Recognition of glycine cleavage system H protein by an antibody Fv

The H protein of the glycine cleavage system is a small lipoyl-bearing carrier that shuttles a reaction intermediate between enzymes. The site considered here is a patch of strands and loops with a helix at one edge.

Target sequence: MLAPPRTHEHSGATMPSPSTCRYTDSHEWFLPEGDTVKVGITQFAANELTDITFVGMKPAGTAVSSGSSLGEVESVKTTSDIYSVLAGTIVEINAAAANDPSLLNSDPFGKGWLVKLKVSDTTALTRLMDSATYDAKHPVD

Starting Fv: VH: QITLKESGPTLVKPTQTLTLTCTFSGFSLSTDDVTISWIRQPPGKALEWLASIDQYDEKLYNPSLKSRLTVTKDTSKNQVVLTMTNMDPVDTATYYCARFDESGLGYWGQGTLVTVSS VL: DIQMTQSPSSLSTSVGDRVTITCRASQDVSKKLAWYQQKPGKAPKLLIYDATNLYSGVASRFSGSGSGTDFTFTISSLQPEDVATYFCQQYMFLPWTFGQGTKLEIK

Structure prediction before any mutation:
Amino acid sequence: MLAPPRTHEHSGATMPSPSTCRYTDSHEWFLPEGDTVKVGITQFAANELTDITFVGMKPAGTAVSSGSSLGEVESVKTTSDIYSVLAGTIVEINAAAANDPSLLNSDPFGKGWLVKLKVSDTTALTRLMDSATYDAKHPVD
Amino acid sequence: QITLKESGPTLVKPTQTLTLTCTFSGFSLSTDDVTISWIRQPPGKALEWLASIDQYDEKLYNPSLKSRLTVTKDTSKNQVVLTMTNMDPVDTATYYCARFDESGLGYWGQGTLVTVSS
Amino acid sequence: DIQMTQSPSSLSTSVGDRVTITCRASQDVSKKLAWYQQKPGKAPKLLIYDATNLYSGVASRFSGSGSGTDFTFTISSLQPEDVATYFCQQYMFLPWTFGQGTKLEIK
């Protein structure tokens, strides 16, 4: 008799971080998509936070400087700011993640994205870690 | 202490280009994380967002009007300029500039009525 | 674009009365909704942001509630200086969109 799946299992916990993204030491990922950059947190960050219970991003139209907070996430353990390496403007917020913060735990690189930024200068991305470097520094196992 | 003021023509003929200037004080577009937004209100109708510009020269446009709009800034003069091409009588409205930050549109100019008629 | 629908379109009531105005978004805007007051010939004035937060310098008789698609703006005890048009604005998505407004008058 097979045991039923655990209700708290994070299915993405062992997957490598996507090679299409760039990564920070504060555990944000950045994915260029045309004239915008999608931003979220890594599986490592979601695992460290444990159950995420609140997502509060700054509103669309907000200008942010490099190194500024895009908003915050809260978990049963702590609250963390989400930082932008890029200067730009928030053009979209993920309403689904705000309504169901557990998407950050279950699908941090997909449905758990947080904001899209409009930026004209993406050169800061070239200084960020690739997925292999990030995963070596922050193993999820 | 924060103020914004719109200036420009109040009467424009159809097909002409409208140029409006927003002059502001009490903050700087070079150091503050804010945007200057242009918003219009046709008489008796809802407000409509037109365009925004920030300190990083990131420009956002309402997609329905994007082909007709240009927003630029002169940071040294604390000015933002809106250009809107091919004006039509339906574009008759009060045009506002406003400052947006994470608490919304907290500071507005007094607005300038632009009438488009032959 | 996200359509914002206000109700009622106009309202006439007495000083001291409680006023309730509603705003519905055509899709989920979370709590990214603001309420403005606009008097004739004047620019809008921000009253409420993030659906429930009172903007600095705004009287405490004004309040907001709601999340997602359905929002309510309340004046707990109407004062003569509250005669104005009130409207909502969503800022979850660009383009920002505004309600048509509710004209508030005193009987």

Numbering is sequential along each chain and follows no antibody scheme. Binder residues are marked heavy or light. All structures and binding outcomes described here are computed, and none has been checked by experiment.

At the outset, heavy CDR-H2 lies across target A63–S65, A87, T89 and K118–S120. CDR-H3 and CDR-L3 meet around target P59–G61, and the light chain extends along target V91–I93 to the helical A95 and N99. Each mutant is made from the best design so far, the incumbent, and compared with it.

The model says that heavy Y56→A, light D28→E and light K32→S together weaken the interface. Heavy Y56 rests against target V64, S65 and A87, whereas alanine only grazes A87. Light S32 gives up the lysine's hydrogen bond to the target M57 backbone and most of its packing, while light E28 still bonds to target N99. The two truncations are plausible causes, though neither is tested alone.

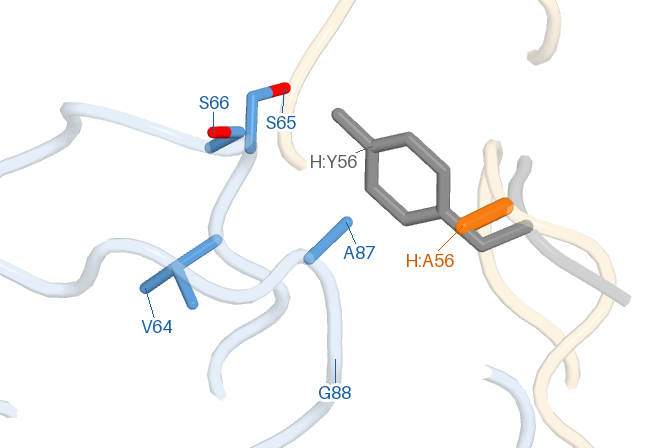
Heavy Y56→A is shown near target V64, S65 and A87, with the old side chain gray, the new one orange and the target residues blue. In every panel, a dashed line is a polar contact in that particular model; the discussion ignores those that don't recur across predictions.

If the binder is given heavy L60→H, heavy E102→D and light W96→Y, it is predicted to bind far worse. Heavy L60 had covered target T89 and K118, heavy E102 had lain against target K58 and P59, and light W96 had hydrogen-bonded to the target A60 backbone. The Fv now shifts, bringing heavy D102 into hydrogen bonds with target S131 and A132 but also near the like-charged D130. The shift cannot be assigned to any one substitution.

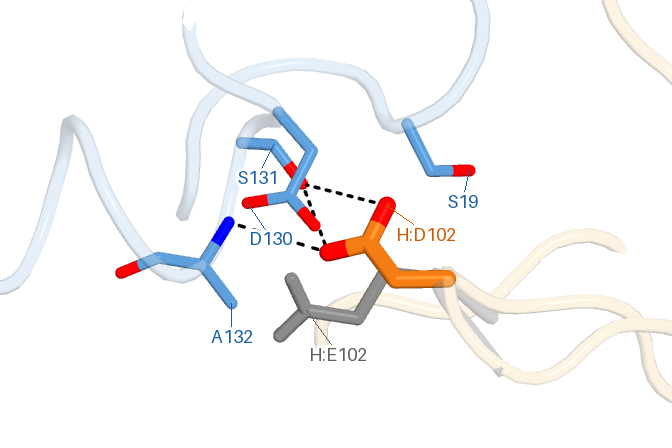
Heavy E102→D is shown near target D130, S131 and A132, with the old binder laid onto the new pose.

The next substitution is light S30→K, and the predicted outcome for binding is a steep decline. Serine hardly reaches target A98, while lysine presses against it and hydrogen-bonds to its backbone. These added contacts do not explain the loss.

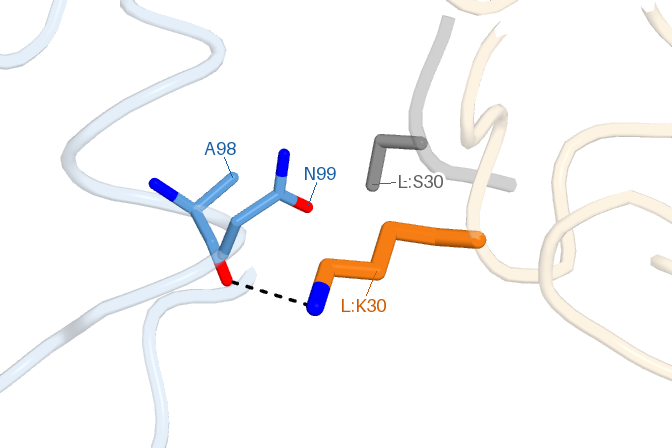
Light S30→K is shown beside target A98 and N99.

According to the model, heavy E58→S leaves the interface about as strong as before. Glutamate forms a salt bridge with target K118, hydrogen-bonds to S120 and lies against V119. Serine only brushes this region, and heavy K59 loses its backbone bond to target K118. New backbone bonds, from heavy Y56 to target S120 and from light L94 to target V91, may compensate. The incumbent stays.

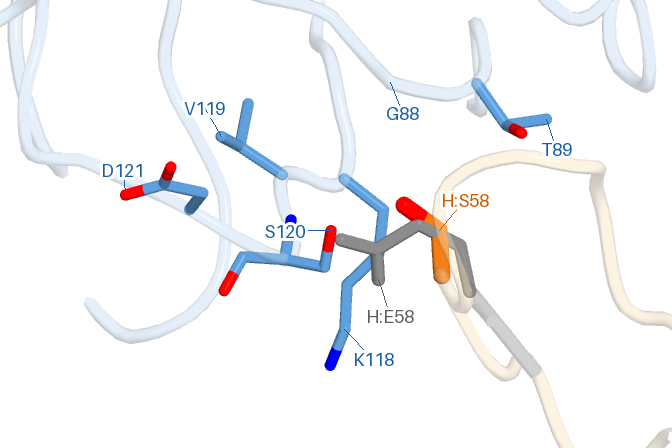
Heavy E58→S is shown with target T89, K118, V119 and S120.

With heavy T35→M, the Fv is expected to bind worse. Threonine sits at the fringe of target G61 and A63. Methionine reaches target T89, and the light chain gains backbone bonds to target V91 and I93. The contacts give no clear reason for the decline, although a long side chain may be costly to accommodate here.

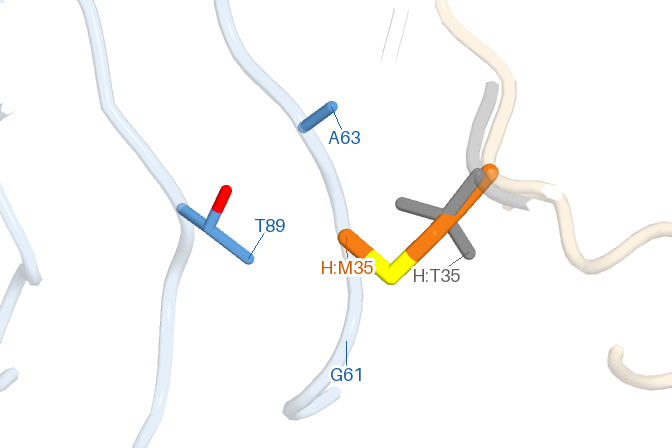
Heavy T35→M is shown with target G61, A63 and T89.

Another mutant carries light M92→W, and the expected result is a large fall in binding. Methionine fits against target I93 and A95, but with tryptophan the Fv cannot be placed reliably. This surface may accept a flexible chain more readily than a broad, rigid ring.

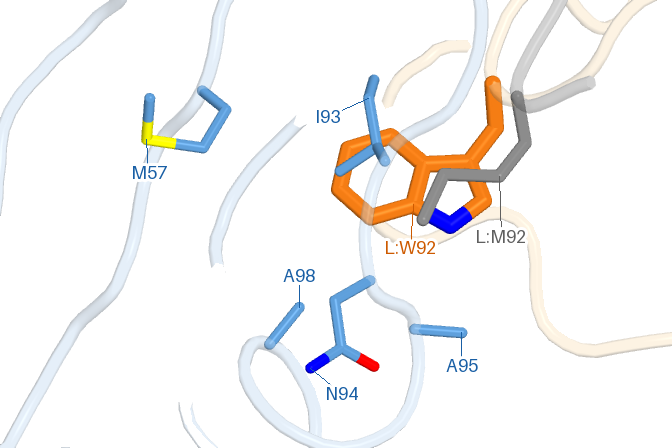
Light M92→W is shown near target I93, N94 and A95.

In the model, heavy Y56→L leaves binding essentially intact. Leucine settles against target A87 and G88, giving up the ring's contacts with V64 and S65. Heavy T35 gains a bond to the target G61 backbone, while heavy E58 loses some contact with target V119 and S120. A sizeable nonpolar side chain seems sufficient here, but it offers no advantage and tyrosine is retained.

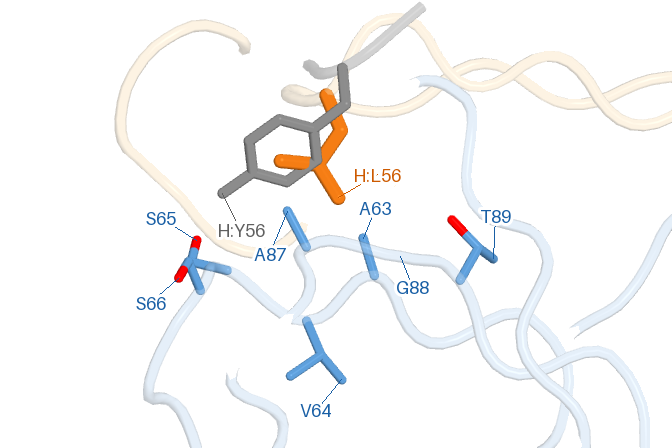
Heavy Y56→L is shown with target V64, S65, A87 and G88.

Given heavy S103→K, the binder is predicted to bind better. Neither side chain makes steady contact with the target, and the new contact lies elsewhere, between light W96 and target A60. An indirect effect on CDR-H3 shape or overall charge is possible, but the contacts do not establish one. This mutant becomes the incumbent.

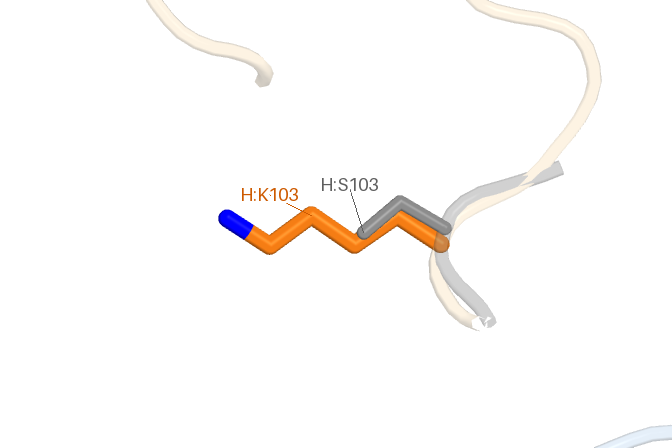
Heavy S103→K is shown with no target residue close enough to be drawn.

Heavy D33→E, light S30→D and light L94→K are made together, and predicted binding declines sharply. In the incumbent, heavy D33 touches target V64 and hydrogen-bonds to S65, light S30 skims target A98, and light L94 nestles against target A60 and V91. The mutant has no dependable pose. Placing a charge against that nonpolar pair is one possible cause, but the other substitutions may contribute.

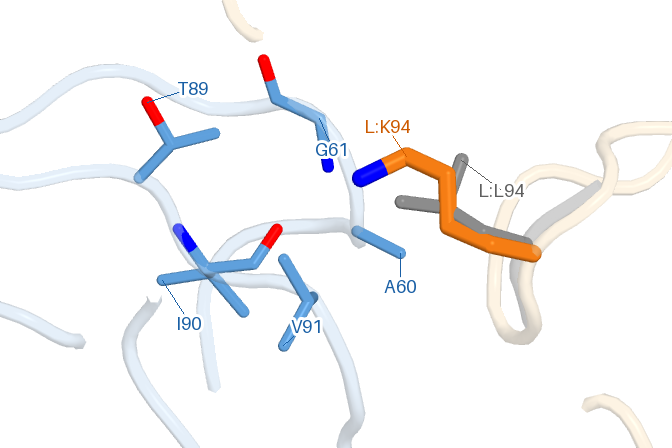
Light L94→K is shown near target A60 and V91, with the mutant laid onto the earlier design's pose.

The model finds that heavy D54→S strengthens the interface. Aspartate contacts target A63 and hydrogen-bonds to T89, whereas serine scarcely meets either. Its neighbours rearrange: heavy D33 gains packing against target S65, heavy Y56 makes a backbone bond to target S120, and heavy E58 meets target G88 while losing its K118 salt bridge and its packing against V119 and S120. The benefit may come from this resettling. The substitution is carried forward alongside heavy K103.

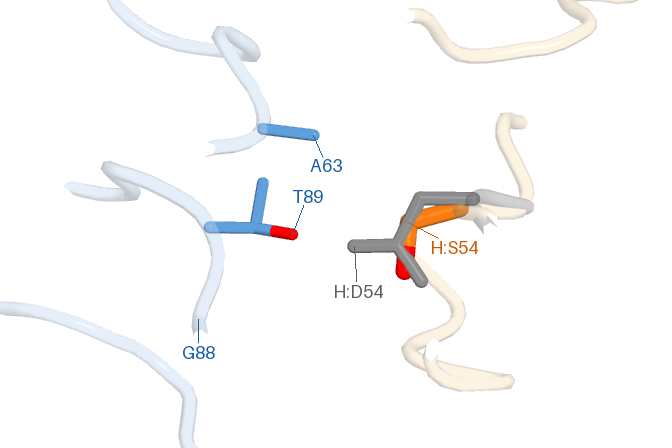
Heavy D54→S is shown with target A63, G88 and T89.

If the Fv receives heavy V34→P, heavy L60→F and light L94→Y, it is expected to bind far worse. Heavy V34 lies just within reach of target A63, and both leucines now contact target V91. No reliable pose emerges for the mutant. Two aromatic rings might crowd that valine, or proline might distort CDR-H1, and these possibilities cannot be separated.

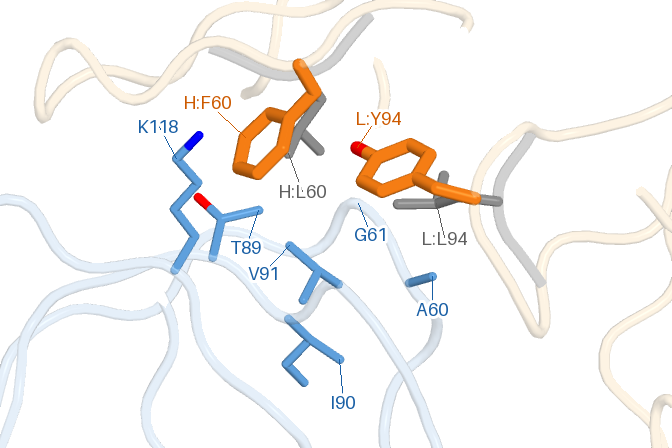
Light L94→Y and heavy L60→F are shown with target A60, T89, V91 and K118.

The next mutant combines heavy S54→D, heavy E58→V and light F93→K, and the computed outcome for binding is an improvement. Heavy D54 regains its contact with target A63 and its bond to T89. Heavy V58 trades the glutamate's hydrogen bonds to target T89 and S120 for packing along K118, V119 and S120. Light K93 lies against target E92, where the phenylalanine had only brushed A60 and A95. Opposite charges may help there, although no salt bridge is seen. No single substitution can take the credit, and all three pass into the new incumbent.

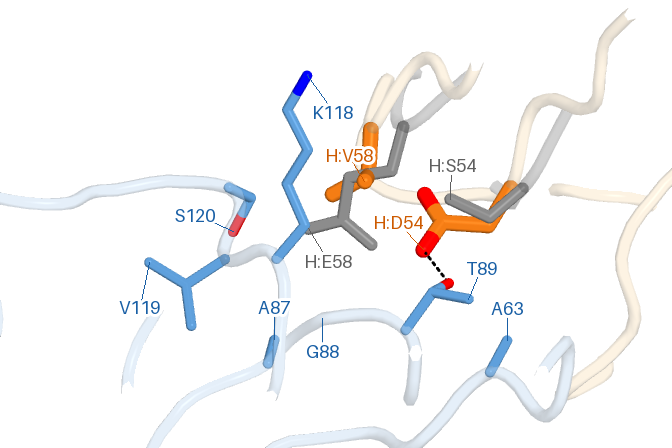
Heavy E58→V and heavy S54→D are shown with target A63, T89 and K118–S120.

The model says that heavy E102→N leaves binding much the same. Glutamate lies against target K58 and forms a salt bridge with it, while asparagine makes only glancing contact with K58, P59 and T62. The ion pair may do little more than repay the cost of shedding water. The incumbent keeps its glutamate.

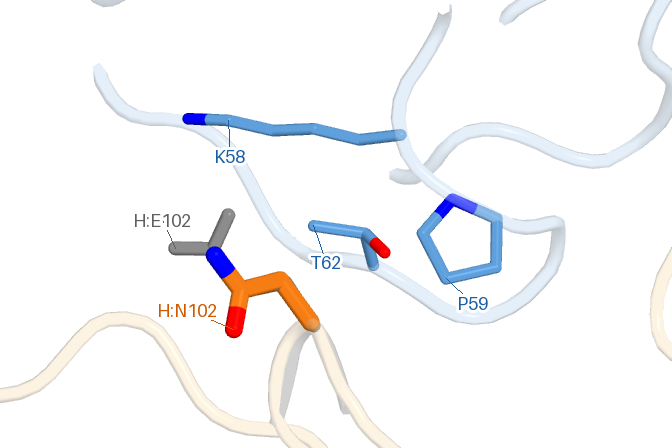
Heavy E102→N is shown with target K58, P59 and T62.

With light D28→H, the Fv is predicted to bind no differently. Histidine preserves the hydrogen bond to target N99 and leans on that residue instead of A95, while heavy Y56 gains a backbone bond to target S120. A negative charge appears unnecessary here. The substitution is not adopted.

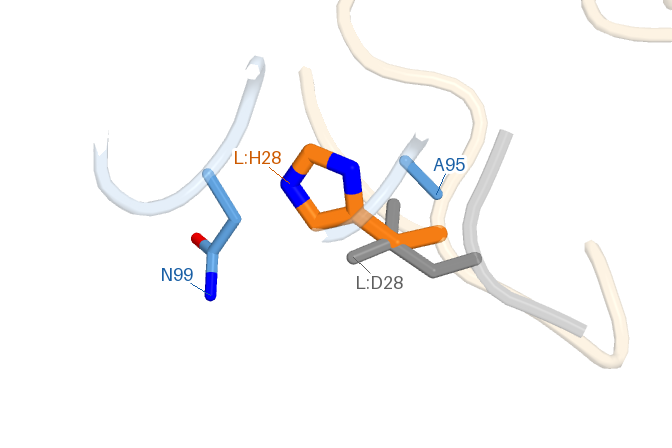
Light D28→H is shown with target A95 and N99.

The best design overall differs from the start by heavy E58→V, heavy S103→K and light F93→K. It is predicted to bind far better than the starting Fv, and its interface is modelled with confidence.

Final Fv: VH: QITLKESGPTLVKPTQTLTLTCTFSGFSLSTDDVTISWIRQPPGKALEWLASIDQYDVKLYNPSLKSRLTVTKDTSKNQVVLTMTNMDPVDTATYYCARFDEKGLGYWGQGTLVTVSS VL: DIQMTQSPSSLSTSVGDRVTITCRASQDVSKKLAWYQQKPGKAPKLLIYDATNLYSGVASRFSGSGSGTDFTFTISSLQPEDVATYFCQQYMKLPWTFGQGTKLEIK

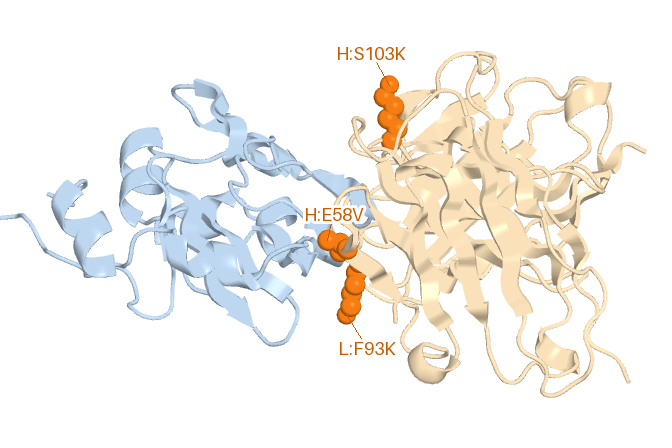
The whole final complex is shown with the target pale blue, the binder pale orange and the side chains that differ from the start as orange spheres.

The predictions favor a binder that encloses target P59–G61 with aromatic side chains and hydrogen-bonds to the nearby backbone. Heavy F100, light Y91 and light W96 supply the rings, light K32 bonds to target M57, and light M92 and L94 pair backbone to backbone with target I93 and V91. Several of these roles rest on modelled contacts without a separate test. Aliphatic side chains appear to suit light 92, light 94 and heavy 60, and a small polar one suits heavy 35.

Along the rest of the site, the favored design has aspartates at heavy 33 and 54 bonding to target S65 and T89, although serine does better at heavy 54 in one background. Heavy 56 takes tyrosine or leucine. Valine at heavy 58 and lysine at light 93 are favored in combination, and lysine at heavy 103 helps without steady contact. Light 28 accepts different hydrogen-bonding partners for target N99, and the salt bridges to target K58 and K118 each seem dispensable. The predictions argue against tryptophan at light 92, methionine at heavy 35 and lysine at light 30, and against the combinations that truncate heavy 56 and light 32 or put rings or charge in place of the interface leucines.